The target was an S24 family peptidase from Shewanella algae, with this sequence: MEKICLTEDQPLEWLISGNDSLKEFVTIPGLELAASAGDGSYVISEDESQGIKVTKHWLHEKGLCQKSLVMIKTVGDSMLPTIPEGASIIVDTTDKLYQREGVYAIRNGEELCVKRLRYDSFEQELNIISDNPLYPIRTVKSDKLVNVCVIGRVVKLLVDI

The starting design was an 85-residue minibinder: SEEEEEEEEEEIEEDVALWIANFLEVHGGIAGLVRLLAKFGGDLDKLTDFMVEQYIKSNPRVKEKNIPRYREIIRRLLEEYLAQQ

A model of the two together, with the target as the first chain:
């Protein structure tokens, strides 16, 4: 159990004991941003009825923990073509280290934003990138990096057609 | 139950510890923390309040009832890191 399986070979224990349990579903709760209290605090509520079911197999395959995951419905077109307007995303809230480039949910005041984060270690600057080229790249310099609030890395996209 | 409360408190402490370690990794380690404290005039209460705010903004599953506990843990860990100088 102490190491990640890096090959198609799985431990026999997994194949025998976990096979039926890996077909089970778990619910990833939907995350909603609630209106702040009068003091400027921000409150986010979770609602399992607004979530999505995923298999334990998928969680195991991706090395993800159910307790770390939330689902967020996106708005706007700033991440086209990567994220279609109205798509939902699953976010791993324990994966916040943007030195690894990726798509992240971040918080800008009360507004939740989904952006590509690319860290330039030479300049010690964070580029906050909308994949839609009609939107400008925003660069956060080293003295302002502490103000960037990362909720987590996007690990799954859910699109209704 | 008492077992569920102990598991919740242990989970809170582990989550905060991981978050602070990751924060330091991104922001220049202990030296970065010292520079951030200097921006607050050396006022550890202000630094603690800032870190609590950042934790809440970055961790949407924080419940309001637990904020005093998060602050307590964050303050203790900040003191521990700063004492390593």
């Amino acid at each position: 159990m102490e190491k990640i399986c890096l090959t198609e070979d799985q431990p026999l224990e997994w194949l025998i004991s976990g096979n039926d349990s890996l077909k089970e579903f778990v619910t990833i709760p939907g995350l909603e941003l609630a209106a702040s209290a009068g003091d400027g605090s921000y409150v986010i509520s979770e609602d399992e009825s607004q979530g999505i079911k995923v298999t334990k197999h998928w969680l195991h395959e991706k090395g993800l923990c159910q307790k770390s995951l939330v689902m967020i419905k996106t708005v706007g077109d700033s991440m086209l073509p990567t994220i279609p307007e109205g798509a939902s995303i699953i976010v791993d809230t324990t994966d916040k280290l943007y030195q690894r480039e990726g798509v992240y949910a971040i918080r800008n005041g009360e507004e939740l934003c989904v952006k590509r984060l690319r860290y330039d270690s030479f300049e010690q600057e964070l580029n906050i990138i909308s994949d839609n080229p009609l939107y400008p790249i925003r660069t956060v310099k080293s003295d302002k990096l502490v103000n960037v609030c990362v909720i987590g890395r996007v690990v799954k996209l859910l699109v209704d057609i | 139950s008492e077992e569920e409360e102990e598991e919740e408190e242990e989970e809170i402490e582990e989550d905060v510890a991981l978050w602070i370690a990751n924060f330091l990794e991104v922001h220049g380690g202990i030296a970065g923390l010292v520079r951030l404290l200097a921006k607050f005039g050396g006022d550890l209460d202000k630094l603690t309040d800032f870190m609590v705010e950042q934790y809440i903004k970055s961790n949407p599953r924080v419940k309001e009832k637990n904020i005093p506990r998060y602050r307590e843990i964050i303050r203790r860990l900040l003191e521990e890191y700063l004492a390593q100088q």

The site combined hydrophobic side chains with exposed backbone. The binder's first helix lay against target residues K96, L97, Y98, L145 and V146, and its third helix met K96, V146 and C149. In the binder loop that followed, P60 rested on target strand residues and R61 paired with the target's E46. All structures and mutation effects described here were computed, and none was measured. Each variant was built on the best design so far, called the reference.

Relative to the starting design, P to V at position 60 made the predicted interaction stronger. Proline had touched the target's L31, I44 and I151, and valine kept L31 and I151 while trading I44 for L33. Elsewhere, binder V26 picked up target L97, and binder R61 let go of target V70. Valine may have fitted this hydrophobic patch better, or freed the loop from proline's rigid ring. This variant became the reference.

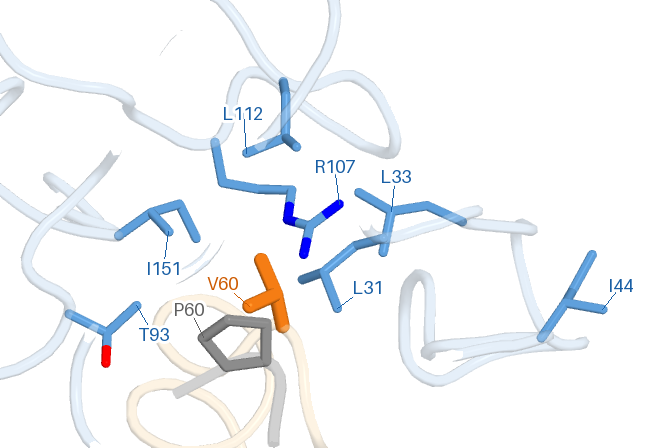
P to V at position 60, with the old side chain in gray, the new one in orange, and target residues including L31, L33, I44 and I151 in blue. The close-ups each come from a single predicted structure, whose polar contacts are dashed; the description keeps to bonds found in a majority of the models.

For I to R at position 56, predicted affinity came out about level, and the reference stood. Isoleucine had leaned on the target's D39, whereas arginine only grazed E110, and binder V60 lost target L33. The isoleucine contact apparently contributed little.

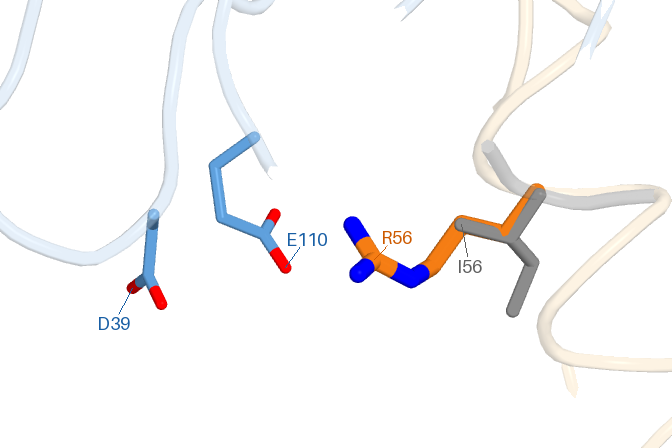
I to R at position 56, with target residues D39 and E110.

The variant with S to W at position 58 showed greatly reduced predicted binding and was dropped. The backbone of this serine, in the third helix, had hydrogen-bonded to the target's K96. With tryptophan, the binder could not be placed reliably, perhaps because there was no room for so large a ring.

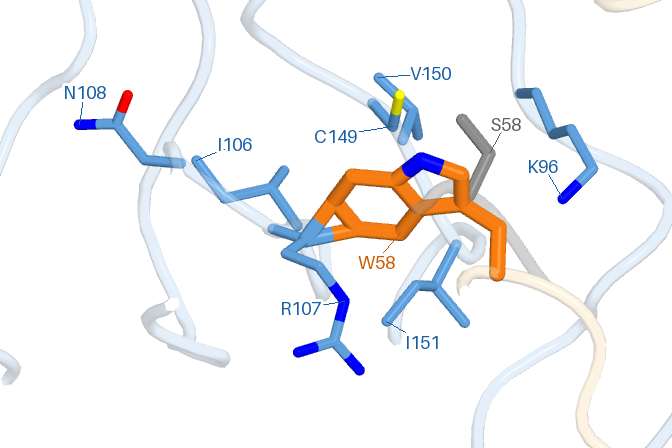
S to W at position 58, with target residues including K96, C149, V150 and I151.

N to I at position 22 was expected to lower affinity sharply, so asparagine stayed. From the first helix, it had touched the target's L97 and hydrogen-bonded to the backbone of T94. An isoleucine side chain cannot make that bond, a plausible cause, although the variant's modelled position was too uncertain to check.

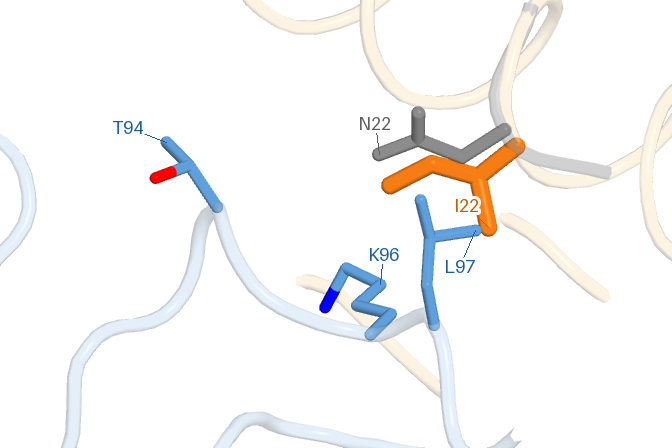
N to I at position 22, overlaid on the reference pose beside target residues T94, K96 and L97.

The variant with S to N at position 58 was predicted to bind far worse and was set aside. Asparagine kept the bond to the target's K96, touched C149 and added a hydrogen bond to the backbone of V150. However, binder V26 lost target L97, and binder V60 lost target L33. Accommodating the larger side chain may have disturbed the fit elsewhere.

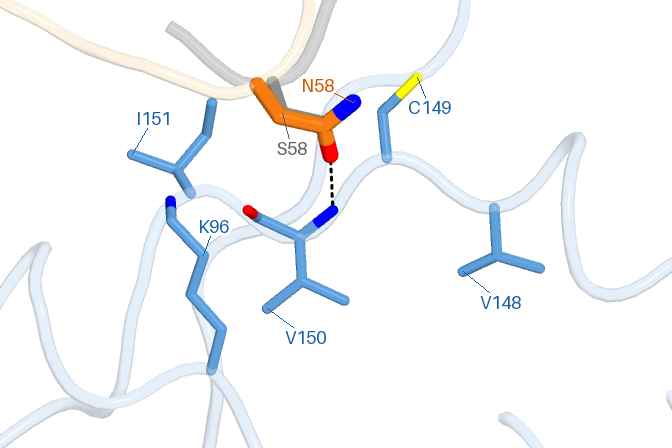
S to N at position 58, with target residues including K96, C149 and V150.

Compared with the reference, L to N at position 18 left the predicted interaction about as strong, and it was not kept. Leucine, in the first helix, had rested against the target's T94, while asparagine found no consistent partner. The same V26 and V60 contacts disappeared as in the previous variant, so their loss alone was unlikely to explain that steep drop.

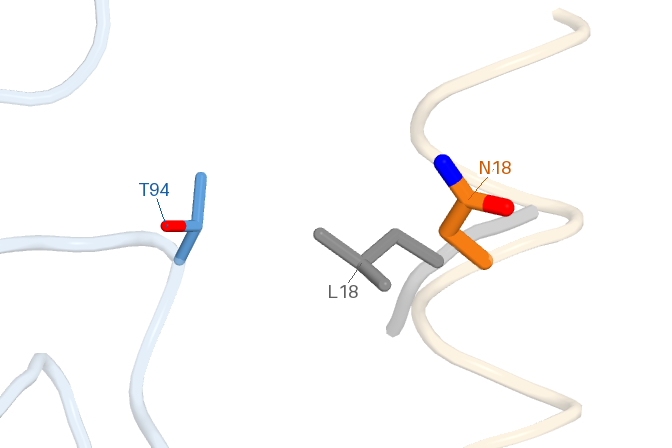
L to N at position 18, with target residue T94.

With S to I at position 58, predicted affinity fell steeply. Where serine had bonded through its backbone to the target's K96, isoleucine gave no trustworthy arrangement to inspect. Aromatic, polar and aliphatic replacements had now all fared badly, suggesting that serine's small size mattered. It stayed in place.

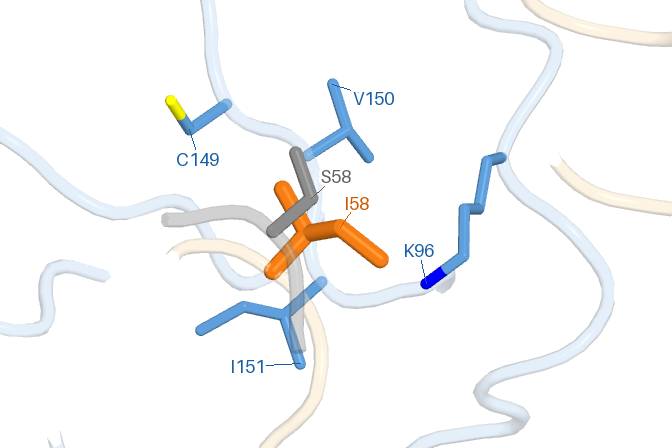
S to I at position 58, with target residues K96, C149, V150 and I151.

The variant with V to E at position 26 showed reduced binding in the prediction and was discarded. Both side chains reached from the first helix to the target's L97 and Y98, so the contacts did not explain the difference. One possibility was the cost of pulling a charged group partly out of water beside those residues.

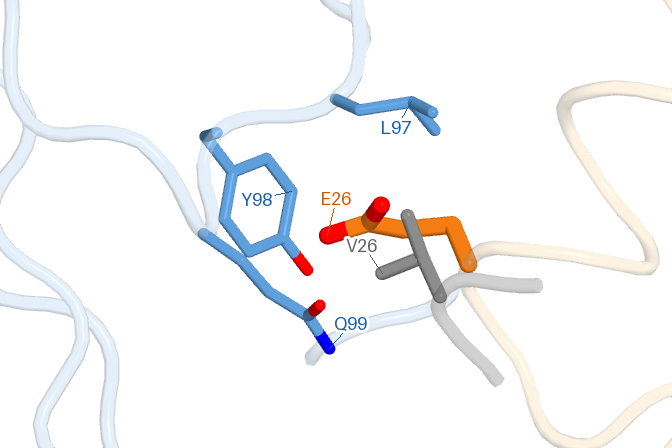
V to E at position 26, with target residues L97, Y98 and Q99.

K to Y at position 57 was expected to lower affinity, and lysine remained. Either residue, in the third helix, lay against the target's R107 and C149 and bonded to R107 through its own backbone. Binder V60 lost target L33, but that had also happened in neutral variants, leaving the cause unclear.

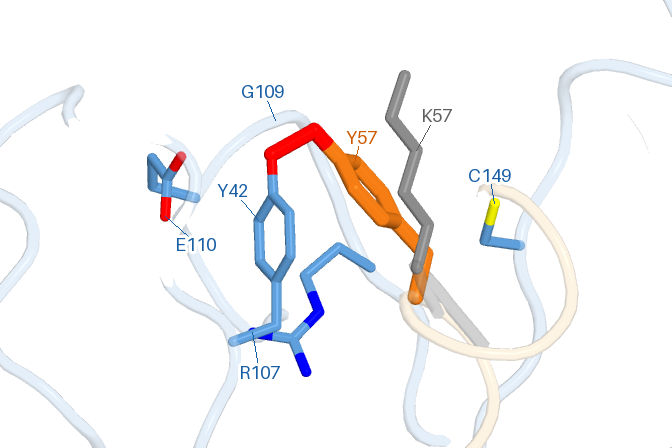
K to Y at position 57, with target residues including R107 and C149.

The variant with V to N at position 26 was predicted to bind the target better. Asparagine preserved valine's contacts with the target's L97 and Y98 and added a hydrogen bond to the backbone of K96. Its amide probably suited this target loop because it could donate a bond without bringing a charge. The mutation joined V60 in the new reference.

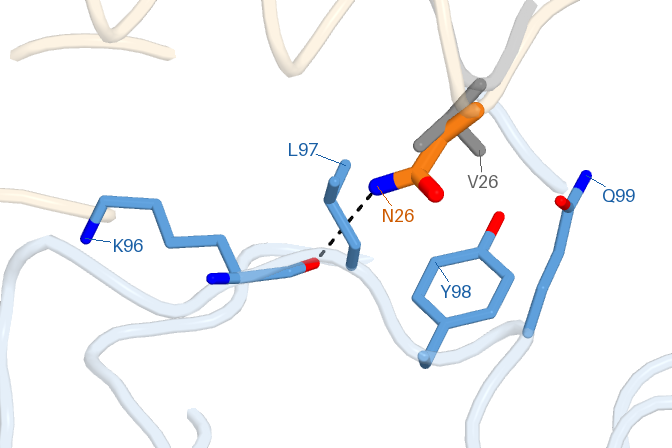
V to N at position 26, with target residues K96, L97, Y98 and Q99.

Relative to that reference, N to R at position 26 weakened the predicted interaction and was not adopted. Arginine still touched the target's L97 and Y98 and still bonded to the K96 backbone. The contacts therefore offered no explanation, though its charge or the cost of ordering a long, flexible side chain might have been responsible.

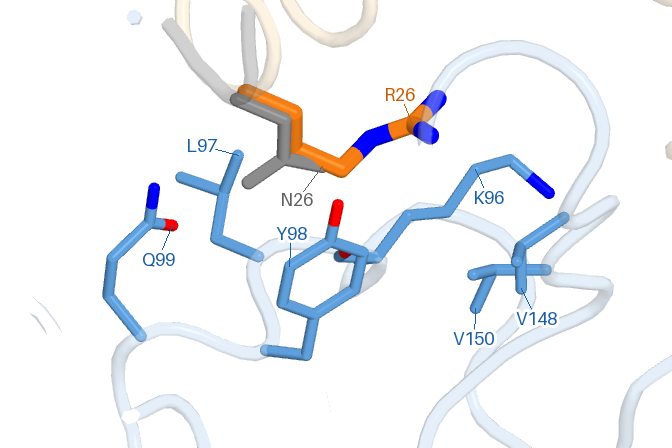
N to R at position 26, with target residues including K96, L97 and Y98.

For K to R at position 57, predicted affinity was essentially flat. Arginine retained lysine's contacts with the target's R107 and C149 and added a hydrogen bond to the backbone of G109. An extra bond need not pay off when water can supply a similar one. The reference kept lysine.

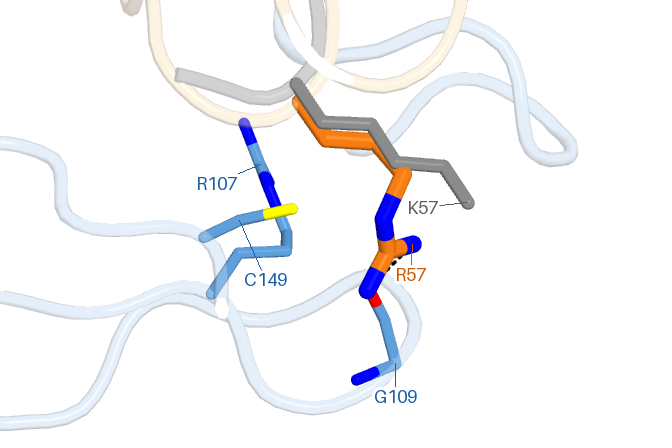
K to R at position 57, with target residues R107, G109 and C149.

The variant with N to D at position 26 showed much weaker predicted binding and was dropped. Aspartate stayed against the target's L97 and Y98 but lost the bond to the K96 backbone. It has nearly the shape of asparagine, so the likely problem was chemical: a hydrogen-bond donor had become a negative charge near a backbone carbonyl.

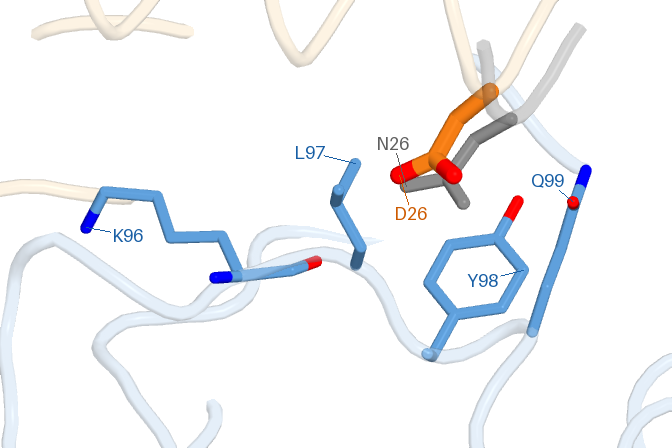
N to D at position 26, with target residues K96, L97, Y98 and Q99.

R to E at position 61 was expected to cut affinity severely, so arginine stayed. It had formed a salt bridge with the target's E46 and hydrogen bonds to the backbone of K67 and L69. The glutamate variant had no dependable binding geometry. Reversing the charge presumably repelled E46, besides removing the side chain's donors.

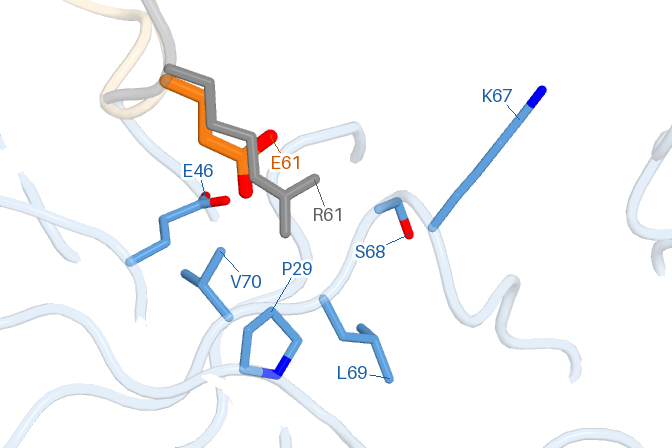
R to E at position 61, overlaid on the reference pose near target residues including E46, K67 and L69.

The variant with H to N at position 27 was predicted to bind better. Like histidine, asparagine sat against the target's L145 and V146, but it also hydrogen-bonded to the V146 backbone. Binder Q54 gained a bond to that backbone too, and the backbone of binder N26 gained one to target Y98. The smaller side chain may have let the first and third helices settle more snugly. This variant became the reference.

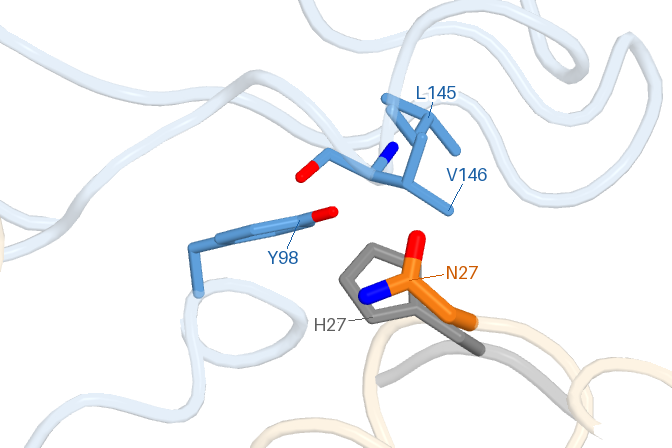
H to N at position 27, with target residues Y98, L145 and V146.

Against the updated reference, R to G at position 61 made the predicted interaction far weaker and was rejected. The salt bridge to the target's E46 and the bonds to K67 and L69 vanished, and binder V60 lost target I151. Glycine made a backbone-to-backbone hydrogen bond with target Y42, apparently a poor substitute for arginine's network.

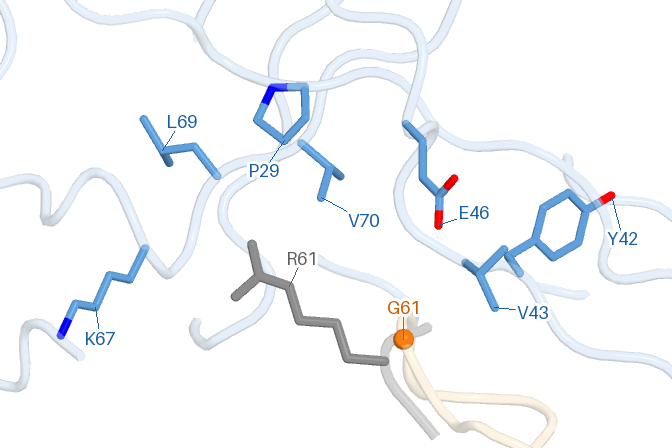
R to G at position 61, with target residues including Y42, E46, K67 and L69.

The best design overall carried P to V at position 60, V to N at position 26 and H to N at position 27. It had a confidently modelled interface and was predicted to bind far better than the starting design.

Its sequence was: SEEEEEEEEEEIEEDVALWIANFLENNGGIAGLVRLLAKFGGDLDKLTDFMVEQYIKSNVRVKEKNIPRYREIIRRLLEEYLAQQ

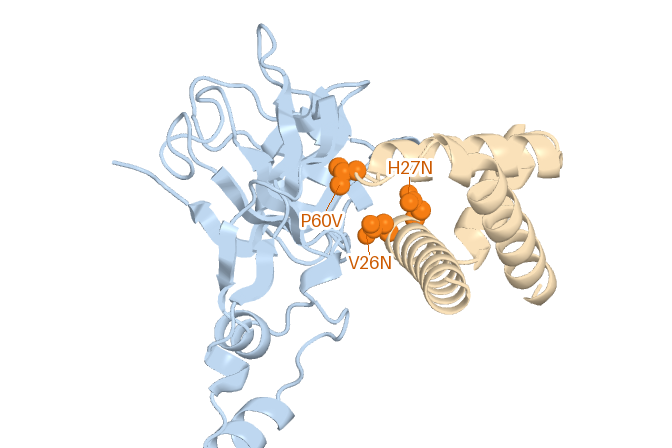
The final complex, with the target in pale blue, the binder in pale orange, and side chains that differ from the start as orange spheres.

For this target, the predictions favored compact, neutral amides along the binder's first helix. Asparagine was preferred at position 22 beside target L97, at position 26 where it bonded to the target's K96 backbone, and at position 27 where it bonded to the V146 backbone. Farther along the binder, they favored a small serine at 58, lysine or arginine at 57, valine at 60 against target L31 and I151, and arginine at 61 to engage target E46 and the nearby backbone. Binder W19 lay against target K96, and binder F23, L36 and F50 gathered around target V146, though no variant tested their importance.

Binder positions 18 and 56 each tolerated the one polar replacement tried. The predictions argued against larger side chains at 58, either charge at 26, isoleucine at 22, tyrosine at 57 and giving up the arginine at 61. An added hydrogen bond did not guarantee a predicted gain, and seemed to help only when the side chain's size and charge also suited its surroundings.